# Mutating a minibinder against the ascorbate-specific PTS EIIA component

A histidine in a loop, flanked by hydrophobic side chains, marks this site on the ascorbate-specific PTS system EIIA component from Bacillales. Every structure and binding outcome here is computed, not measured.

Target sequence: MFLSRLTKELVQFEEKIDSWEQAIELASNPLLENGSIKESYVKAMIENVKNFGPYIVLMPQVAMPHARPEDGVEKTGISLLVVKEKVLFETDKSANLFLVLAAEDATNHLTLLQEISDFLSIEENIETLLNATNYEEFLNNLRGK

Starting binder, 63 residues: MEKFFKIMRYLIFRYAGRKNSIFRRLAETMLDYLEDEFEESGESEEELEKILKKMIKWIKKRQ

Co-folded model of the target and the binder:
Amino acid sequence: MFLSRLTKELVQFEEKIDSWEQAIELASNPLLENGSIKESYVKAMIENVKNFGPYIVLMPQVAMPHARPEDGVEKTGISLLVVKEKVLFETDKSANLFLVLAAEDATNHLTLLQEISDFLSIEENIETLLNATNYEEFLNNLRGK
Amino acid sequence: MEKFFKIMRYLIFRYAGRKNSIFRRLAETMLDYLEDEFEESGESEEELEKILKKMIKWIKKRQ
């Protein structure tokens, strides 16, 4: 379920990103390009972190940028950016994984969160994501689990 | 309505809290989302109740 949502175009790998804002922008680009979200959604996610702090950081290595459907979601989807060097937030929190979540409504939001929860509850899955350097490696390593 | 969300947060803590911090954080993320949407959009209490029932099932499944 979760893996089927992450096609090659939705998964990106970078060595280093200069700022958390740039990481959210880059992670969001595939969803902008395929029409799943509007620019207003990207702006909303960044403003929310500025206004409310890095609430999107689920754990030291994993951030899940998200906002509300009315901020600019057209289609439910997710994207993933893997950054080898951790990206720092202004409150000493950090992340290597940026999992952008876009849901059309509350039902889709809950469905995505359930799938993400099932995936991230397996610690080996997090390690696999952190160590992957390209999409083929990403798939092969997760398929073997 | 605040009381309702407090009870839901307690249930998340009780049924999930010690062993699965990621599940707890994701469940709390969903509650924050619902709280914002219900206040902002004026969605009906019936729709909110339907979604909360799905959340309760999800939380209980993680026991």

The binder's helix 2 crosses that histidine, target H66, while helix 3 covers target L110. The starting design is the first running best. Below, residues belong to the binder unless marked as the target's.

## R25P+Y33I+L34T

Problem: True or false: this variant is predicted to bind less tightly than the running best.

Solution: True, much less tightly, with no reliable pose. In helix 2, R25 and Y33 hydrogen-bond to the backbone of target L58 and A106 respectively, while L34 only grazes A106. The new side chains cannot make those bonds, and proline may distort the helix.

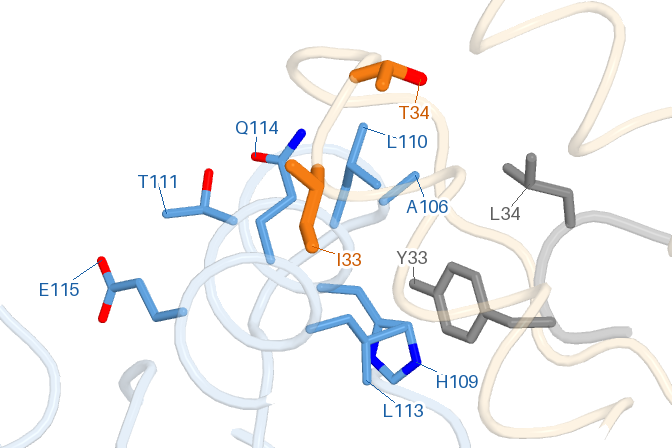
Y33I+L34T overlaid on the earlier pose near target A106, H109 and L110, with old side chains gray, new ones orange and target residues blue. In every panel, a dashed line is a polar contact in that particular model; the description keeps to bonds found in a majority of the models.

## F23L+E40N+K54F

Problem: Could these mutations tighten the modelled hold?

Solution: No, it is far looser, and placement becomes uncertain. The variant gives up E40's salt bridge to target R68 and alters K54, which rests on target L110. F23 hardly reaches the target. No single cause is isolated.

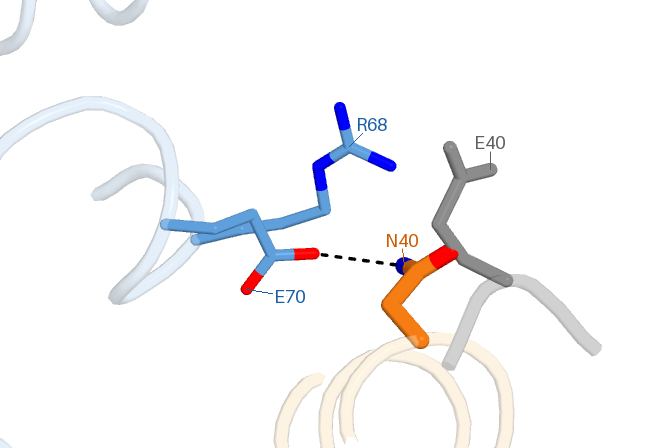
E40N beside target R68 and E70.

## I22L+T29I+Y33F+K54E

Problem: In brief, what is the expected effect on binding?

Solution: It should enhance binding, and the variant becomes the running best. L22 adds target L58 to its contacts with M59 and L120. I29 keeps touching target H66, now without a polar hydroxyl. F33 loses tyrosine's hydrogen bond but stays against target P69, A106 and H109, adding D105. E54 largely leaves target L110. A more hydrophobic helix 2 plausibly helps, though the credit is shared.

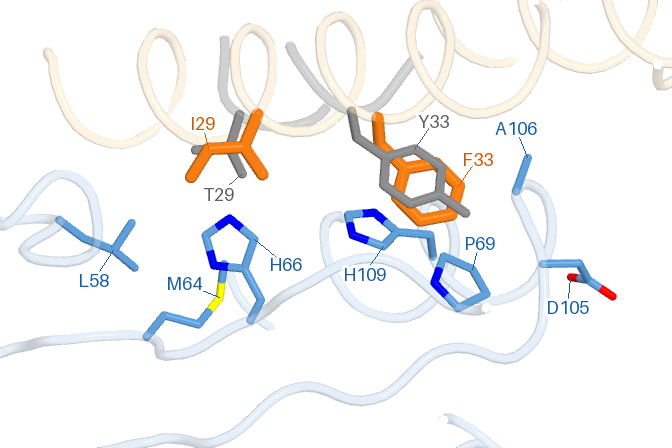
Y33F+T29I among target H66, P69, A106 and H109.

## I29V+F33K

Problem: Is this a stronger or weaker predicted candidate?

Solution: Much weaker, it seems, with no dependable pose. Valine offers less surface to target H66, and lysine replaces the flat ring between target P69 and H109 with a flexible, charged chain. Both probably loosen the packing.

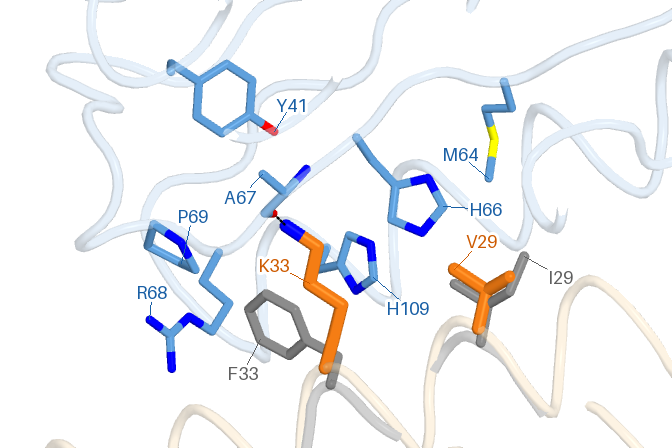
F33K+I29V near target H66, P69 and H109.

## F23K+R25K+M30G

Problem: Tag this variant's predicted binding: better, worse or tie.

Solution: Better, so it is carried forward. R25 by now only leans on target L58, whereas K25 hydrogen-bonds to the backbone of target V57 and L58, whose carbonyls suit its amine. Position 23 remains marginal. G30 surrenders most of methionine's contact with target A106, H109, L110 and L113, while W58 gains target S117. Glycine may let the helix settle closer, or may simply be tolerated.

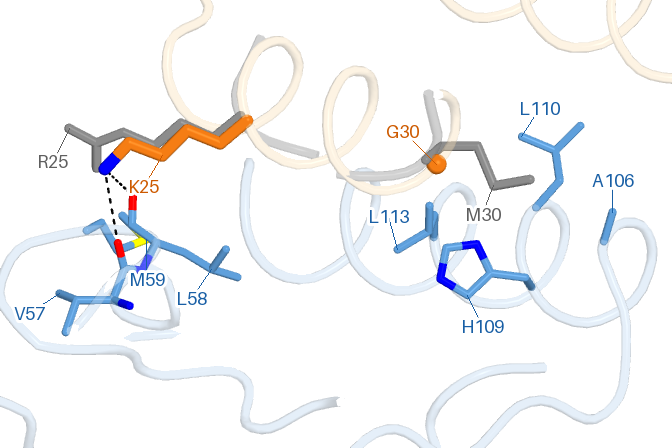
R25K+M30G with target V57, L58, H109 and L113.

## L22R+F33L+E54D

Problem: Is predicted binding better after these mutations, or not?

Solution: Not better. It is far worse, and the pose is unresolved. Arginine brings charge where L22 meets target L58 and L120, and leucine lacks F33's broad face. E54 contributes little contact, so the other mutations are likelier causes.

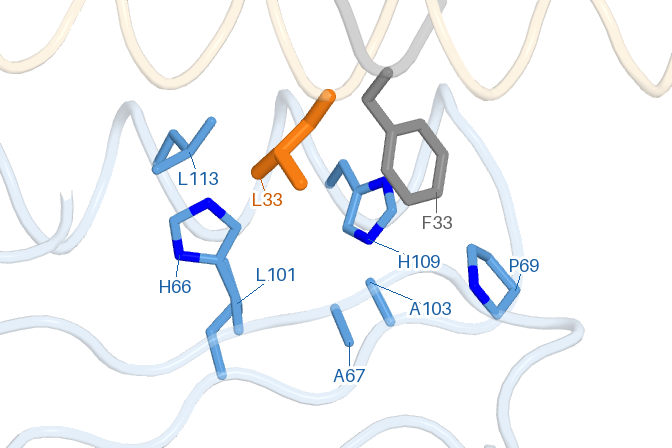
F33L near target P69, A103 and H109.

## K23S+E37N+E54Y

Problem: True or false: the model has this variant binding less tightly than the running best.

Solution: True, by a wide margin, with no trustworthy placement. K23 and E54 only brush the target, and E37 has no stable contact, so the old interface does not explain the loss.

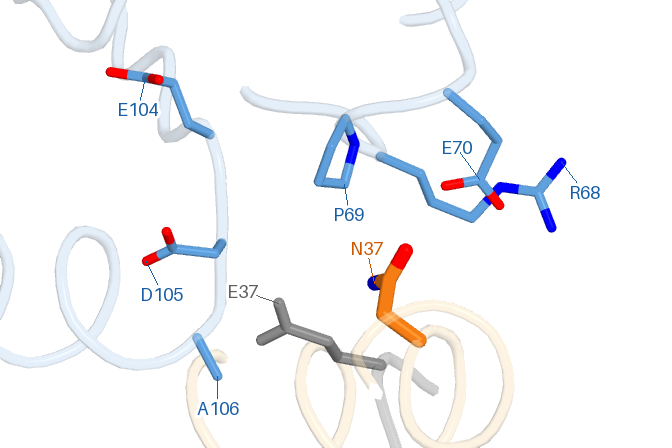
E37N near target R68, P69 and E70.

## L26S+G30M+F33H+D36V

Problem: Could this set give a tighter predicted hold?

Solution: No, a much looser one, without a settled pose. Serine is probably too small and polar to replace L26 among target L58, M64 and I116, and histidine makes position 33 more polar. M30 restores a starting residue, while D36 only skims target R68.

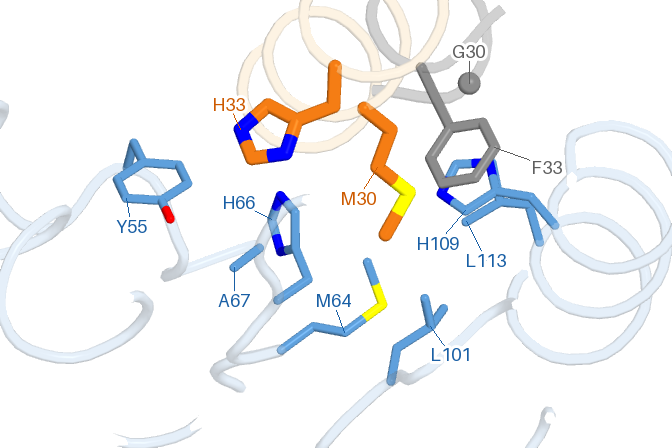
F33H+G30M overlaid on the earlier pose near target H66, H109 and L113.

## G30N+F33V

Problem: Briefly, how are these mutations expected to affect binding?

Solution: They should diminish it greatly, and no convincing pose emerges. Asparagine adds a polar group near target H109 and L113, while valine probably cannot span F33's site from target P69 to H109.

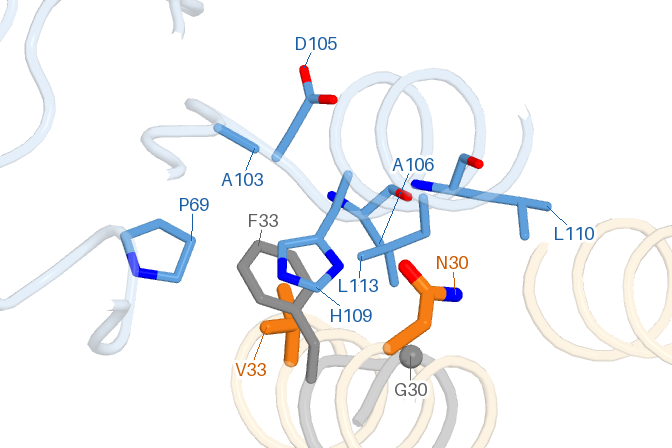
G30N+F33V near target P69, H109 and L113.

## L22Y+F33H+E37Q+E40F

Problem: Does the model make this a stronger or weaker candidate?

Solution: Far weaker, with its position in doubt. Tyrosine may crowd L22's place against target L58 and L120, and F33 again gives way to a polar ring. Removing the charge of E40, now near target E70, and of the unengaged E37 does not compensate.

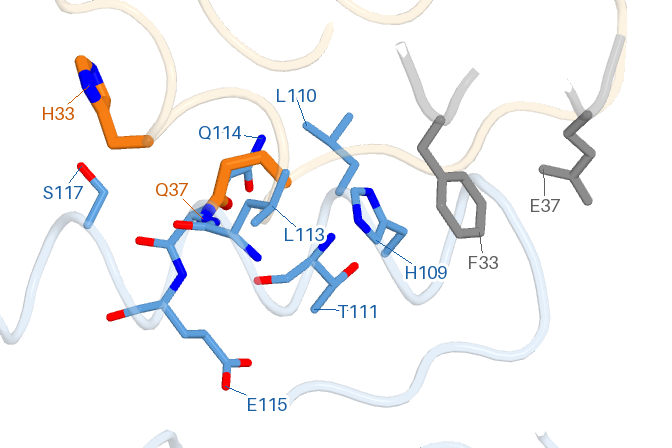
F33H+E37Q overlaid on the earlier pose near target H109, L110 and L113.

## I29F+G30T+L34F

Problem: Which tag fits the binding prediction: better, worse or tie?

Solution: Worse, greatly so, and no pose is credible. I29 lies against target M64 and H66, while G30 and L34 touch the target lightly. Every replacement is larger, so crowding along helix 2 is a plausible cause.

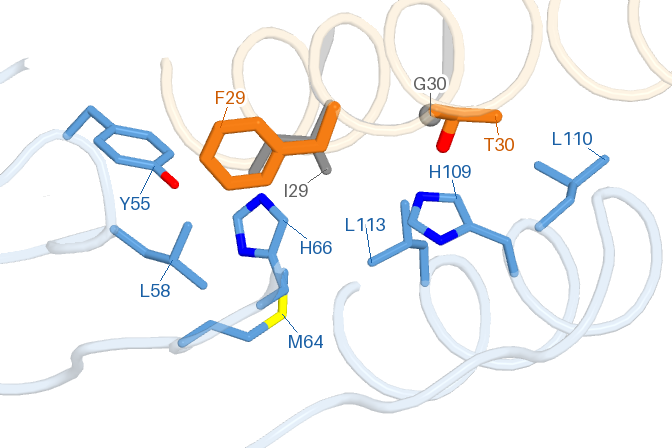
I29F+G30T near target M64, H66 and H109.

## L26F+I29H+W58E

Problem: Does computed binding improve, or not?

Solution: It does not. It drops sharply, leaving the pose uncertain. Rings replace the aliphatic L26 and I29 around target M64. In helix 3, glutamate replaces the tryptophan covering target L110 and L113, probably a poor match for those leucines.

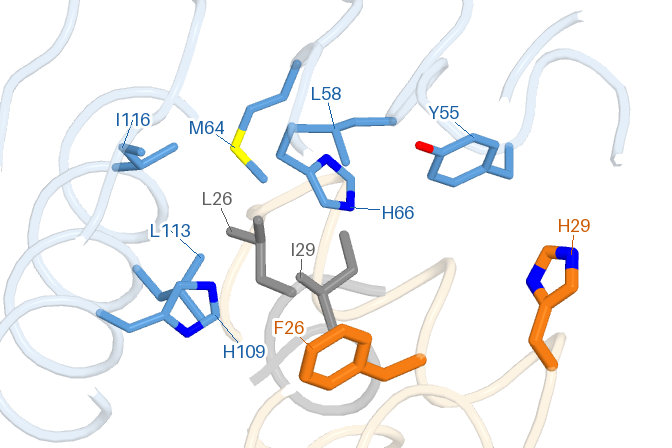
L26F+I29H overlaid on the earlier pose near target L58, M64 and H66.

## L22I+K23E+I29L

Problem: True or false: this variant should bind less tightly than the running best, according to the model.

Solution: True, far less tightly, with no firm placement. I22 restores the starting residue, L29 reshapes the side chain on target M64 and H66, and E23 reverses a peripheral charge. Branching may matter, but the contacts hardly account for so large a loss.

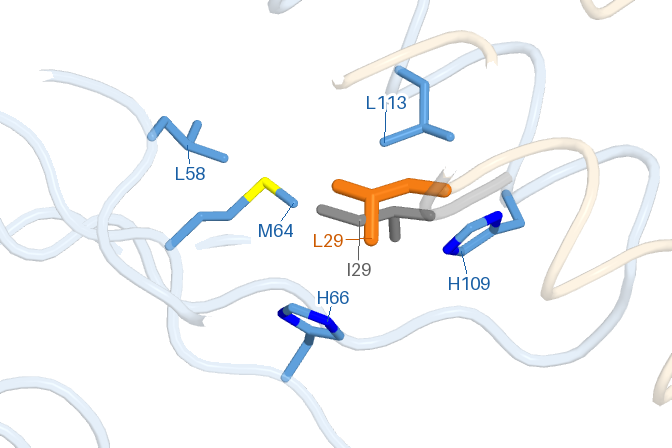
I29L overlaid on the earlier pose near target M64 and H66.

## R18K+D36N+S41G

Problem: Could these changes strengthen the computed hold?

Solution: Yes, and this becomes the running best. D36 only grazes target R68, but N36 lies against it and hydrogen-bonds to target R68 and E70. An amide both donates and accepts, which may suit these oppositely charged neighbours. Loop positions 18 and 41 make no lasting contact, though E43 now reaches target A106.

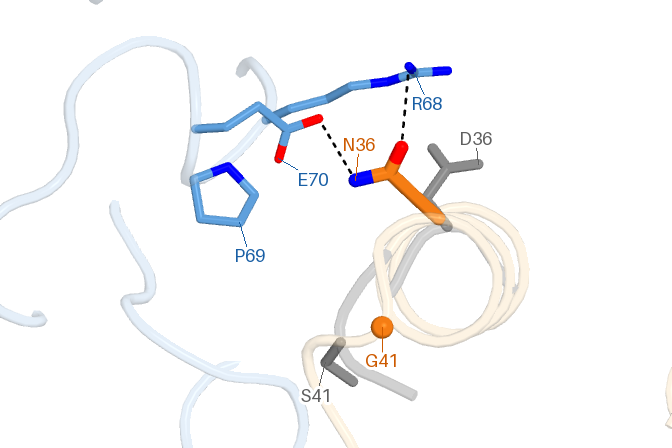
D36N+S41G beside target R68, P69 and E70.

## N36E+W58N

Problem: What is the expected effect on binding?

Solution: A large decline, with no reliable pose. Glutamate replaces the hydrogen-bonding N36 with a negative charge near target E70. Asparagine cannot match W58's coverage of target L110, L113 and Q114. Either could be responsible.

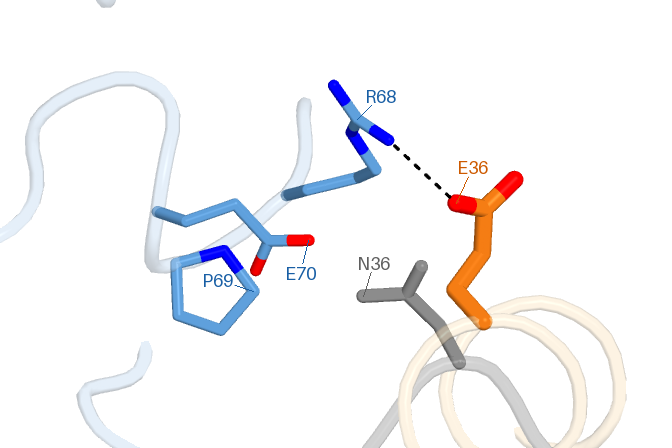
N36E beside target R68 and E70.

## F33I+E37R+E43K

Problem: Would this be a stronger or weaker candidate in the model?

Solution: Much weaker, it seems, despite new polar contacts. R37 replaces an acid near target E70 and hydrogen-bonds to the backbone of target E104. K43 trades contact with target A106 for a salt bridge to D105. However, I33 keeps target P69 and H109 while losing A103, D105 and A106, and N36 loses its bond to target R68. These losses probably outweigh the gains.

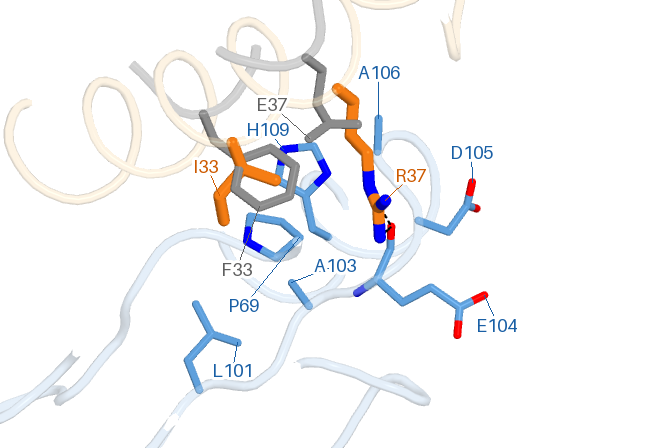
F33I+E37R near target P69, E104, A106 and H109.

## F4E+E37Q

Problem: Label the predicted binding as better, worse or tie.

Solution: Better, and both mutations are kept. Q37 only brushes target P69 and E70, but removes E37's negative charge near the latter, plausibly easing repulsion. I51 also gains target L110. Position 4, in helix 1, has no steady contact before or after, though an indirect effect is possible.

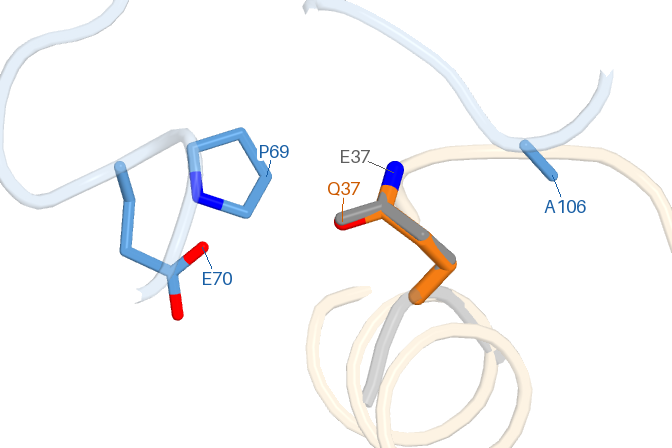
E37Q near target P69, E70 and A106.

## E40N+K53D+R62T

Problem: Is binding expected to be better, or not?

Solution: Not better. It is about unchanged, so the running best stays. N40 turns a like-charge contact with target E70 into a hydrogen bond, and E43 gains target D105. Positions 53 and 62 have no steady contacts here. The contacts do not explain why the new bond brings no net gain.

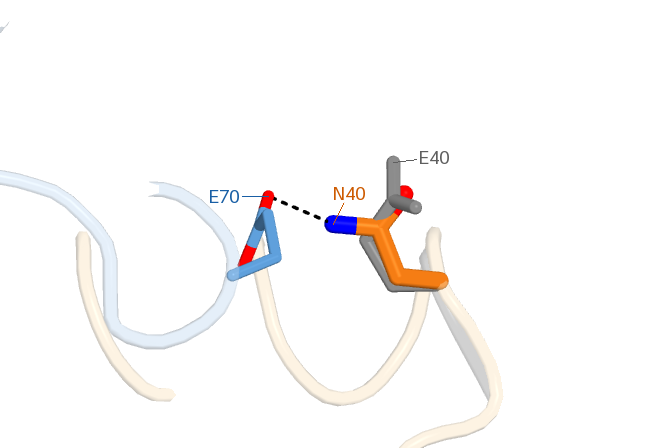
E40N beside target E70.

## M8L+L31A+E40N

Problem: True or false: this variant is predicted to bind less tightly than the running best.

Solution: False; it is predicted to bind more tightly and is carried forward. N40 again removes the charge beside target E70, now only grazing it, and E43 again gains target D105. L8 and A31, like their predecessors, make no steady target contact. Since E40N also appears in a tie and a large loss, its context apparently matters, perhaps through the binder's own packing.

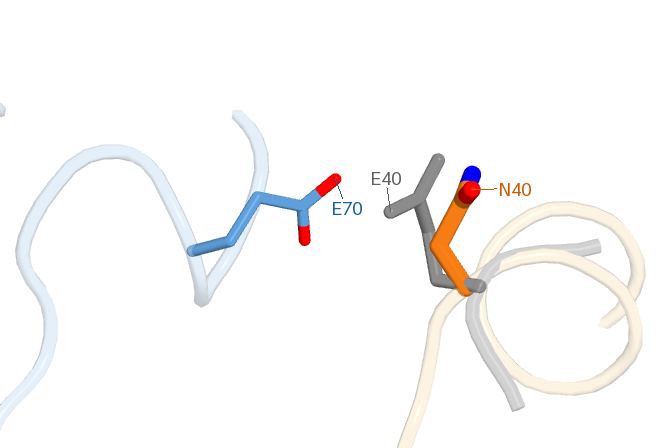
E40N with target E70.

## What this target wants

That last variant is the overall best, with a confidently modelled interface and predicted binding far better than the start.

Final binder: MEKEFKILRYLIFRYAGKKNSLKRKLAEIGADFLENQFENGGESEEELEKILKEMIKWIKKRQ

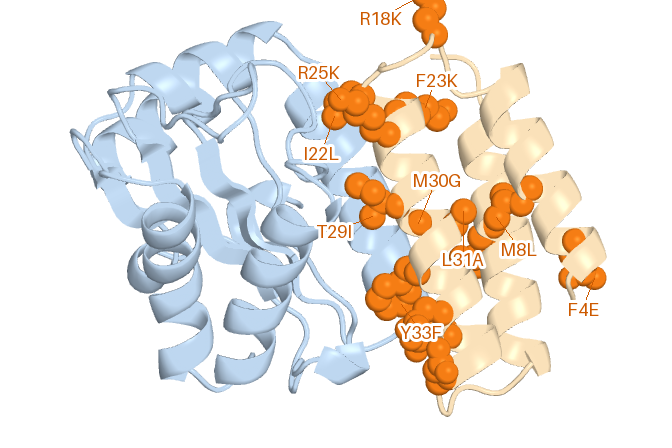
The final complex, with the target pale blue, the binder pale orange and side chains that differ from the start as orange spheres.

The predictions favor a hydrophobic stripe on helix 2: L22 against target L58 and L120, L26 among target L58, M64 and I116, I29 on target M64 and H66, and F33 between target P69 and H109. On helix 3, I51, M55 and the broad ring of W58 cover target L110. Glycine at 30 is compatible with this fit.

At the edges, they favor K25 bonding to the backbone of target V57 and L58, and neutral amides at 36, 37 and 40 near target E70.

They argue against acids beside target E70, charged or polar replacements in the stripe or at 58, and losing the six-membered ring at 33. Every variant lacking that ring, or altering L26, I29 or W58, fares far worse in the model. Because mutations always come in groups, these preferences remain inferences.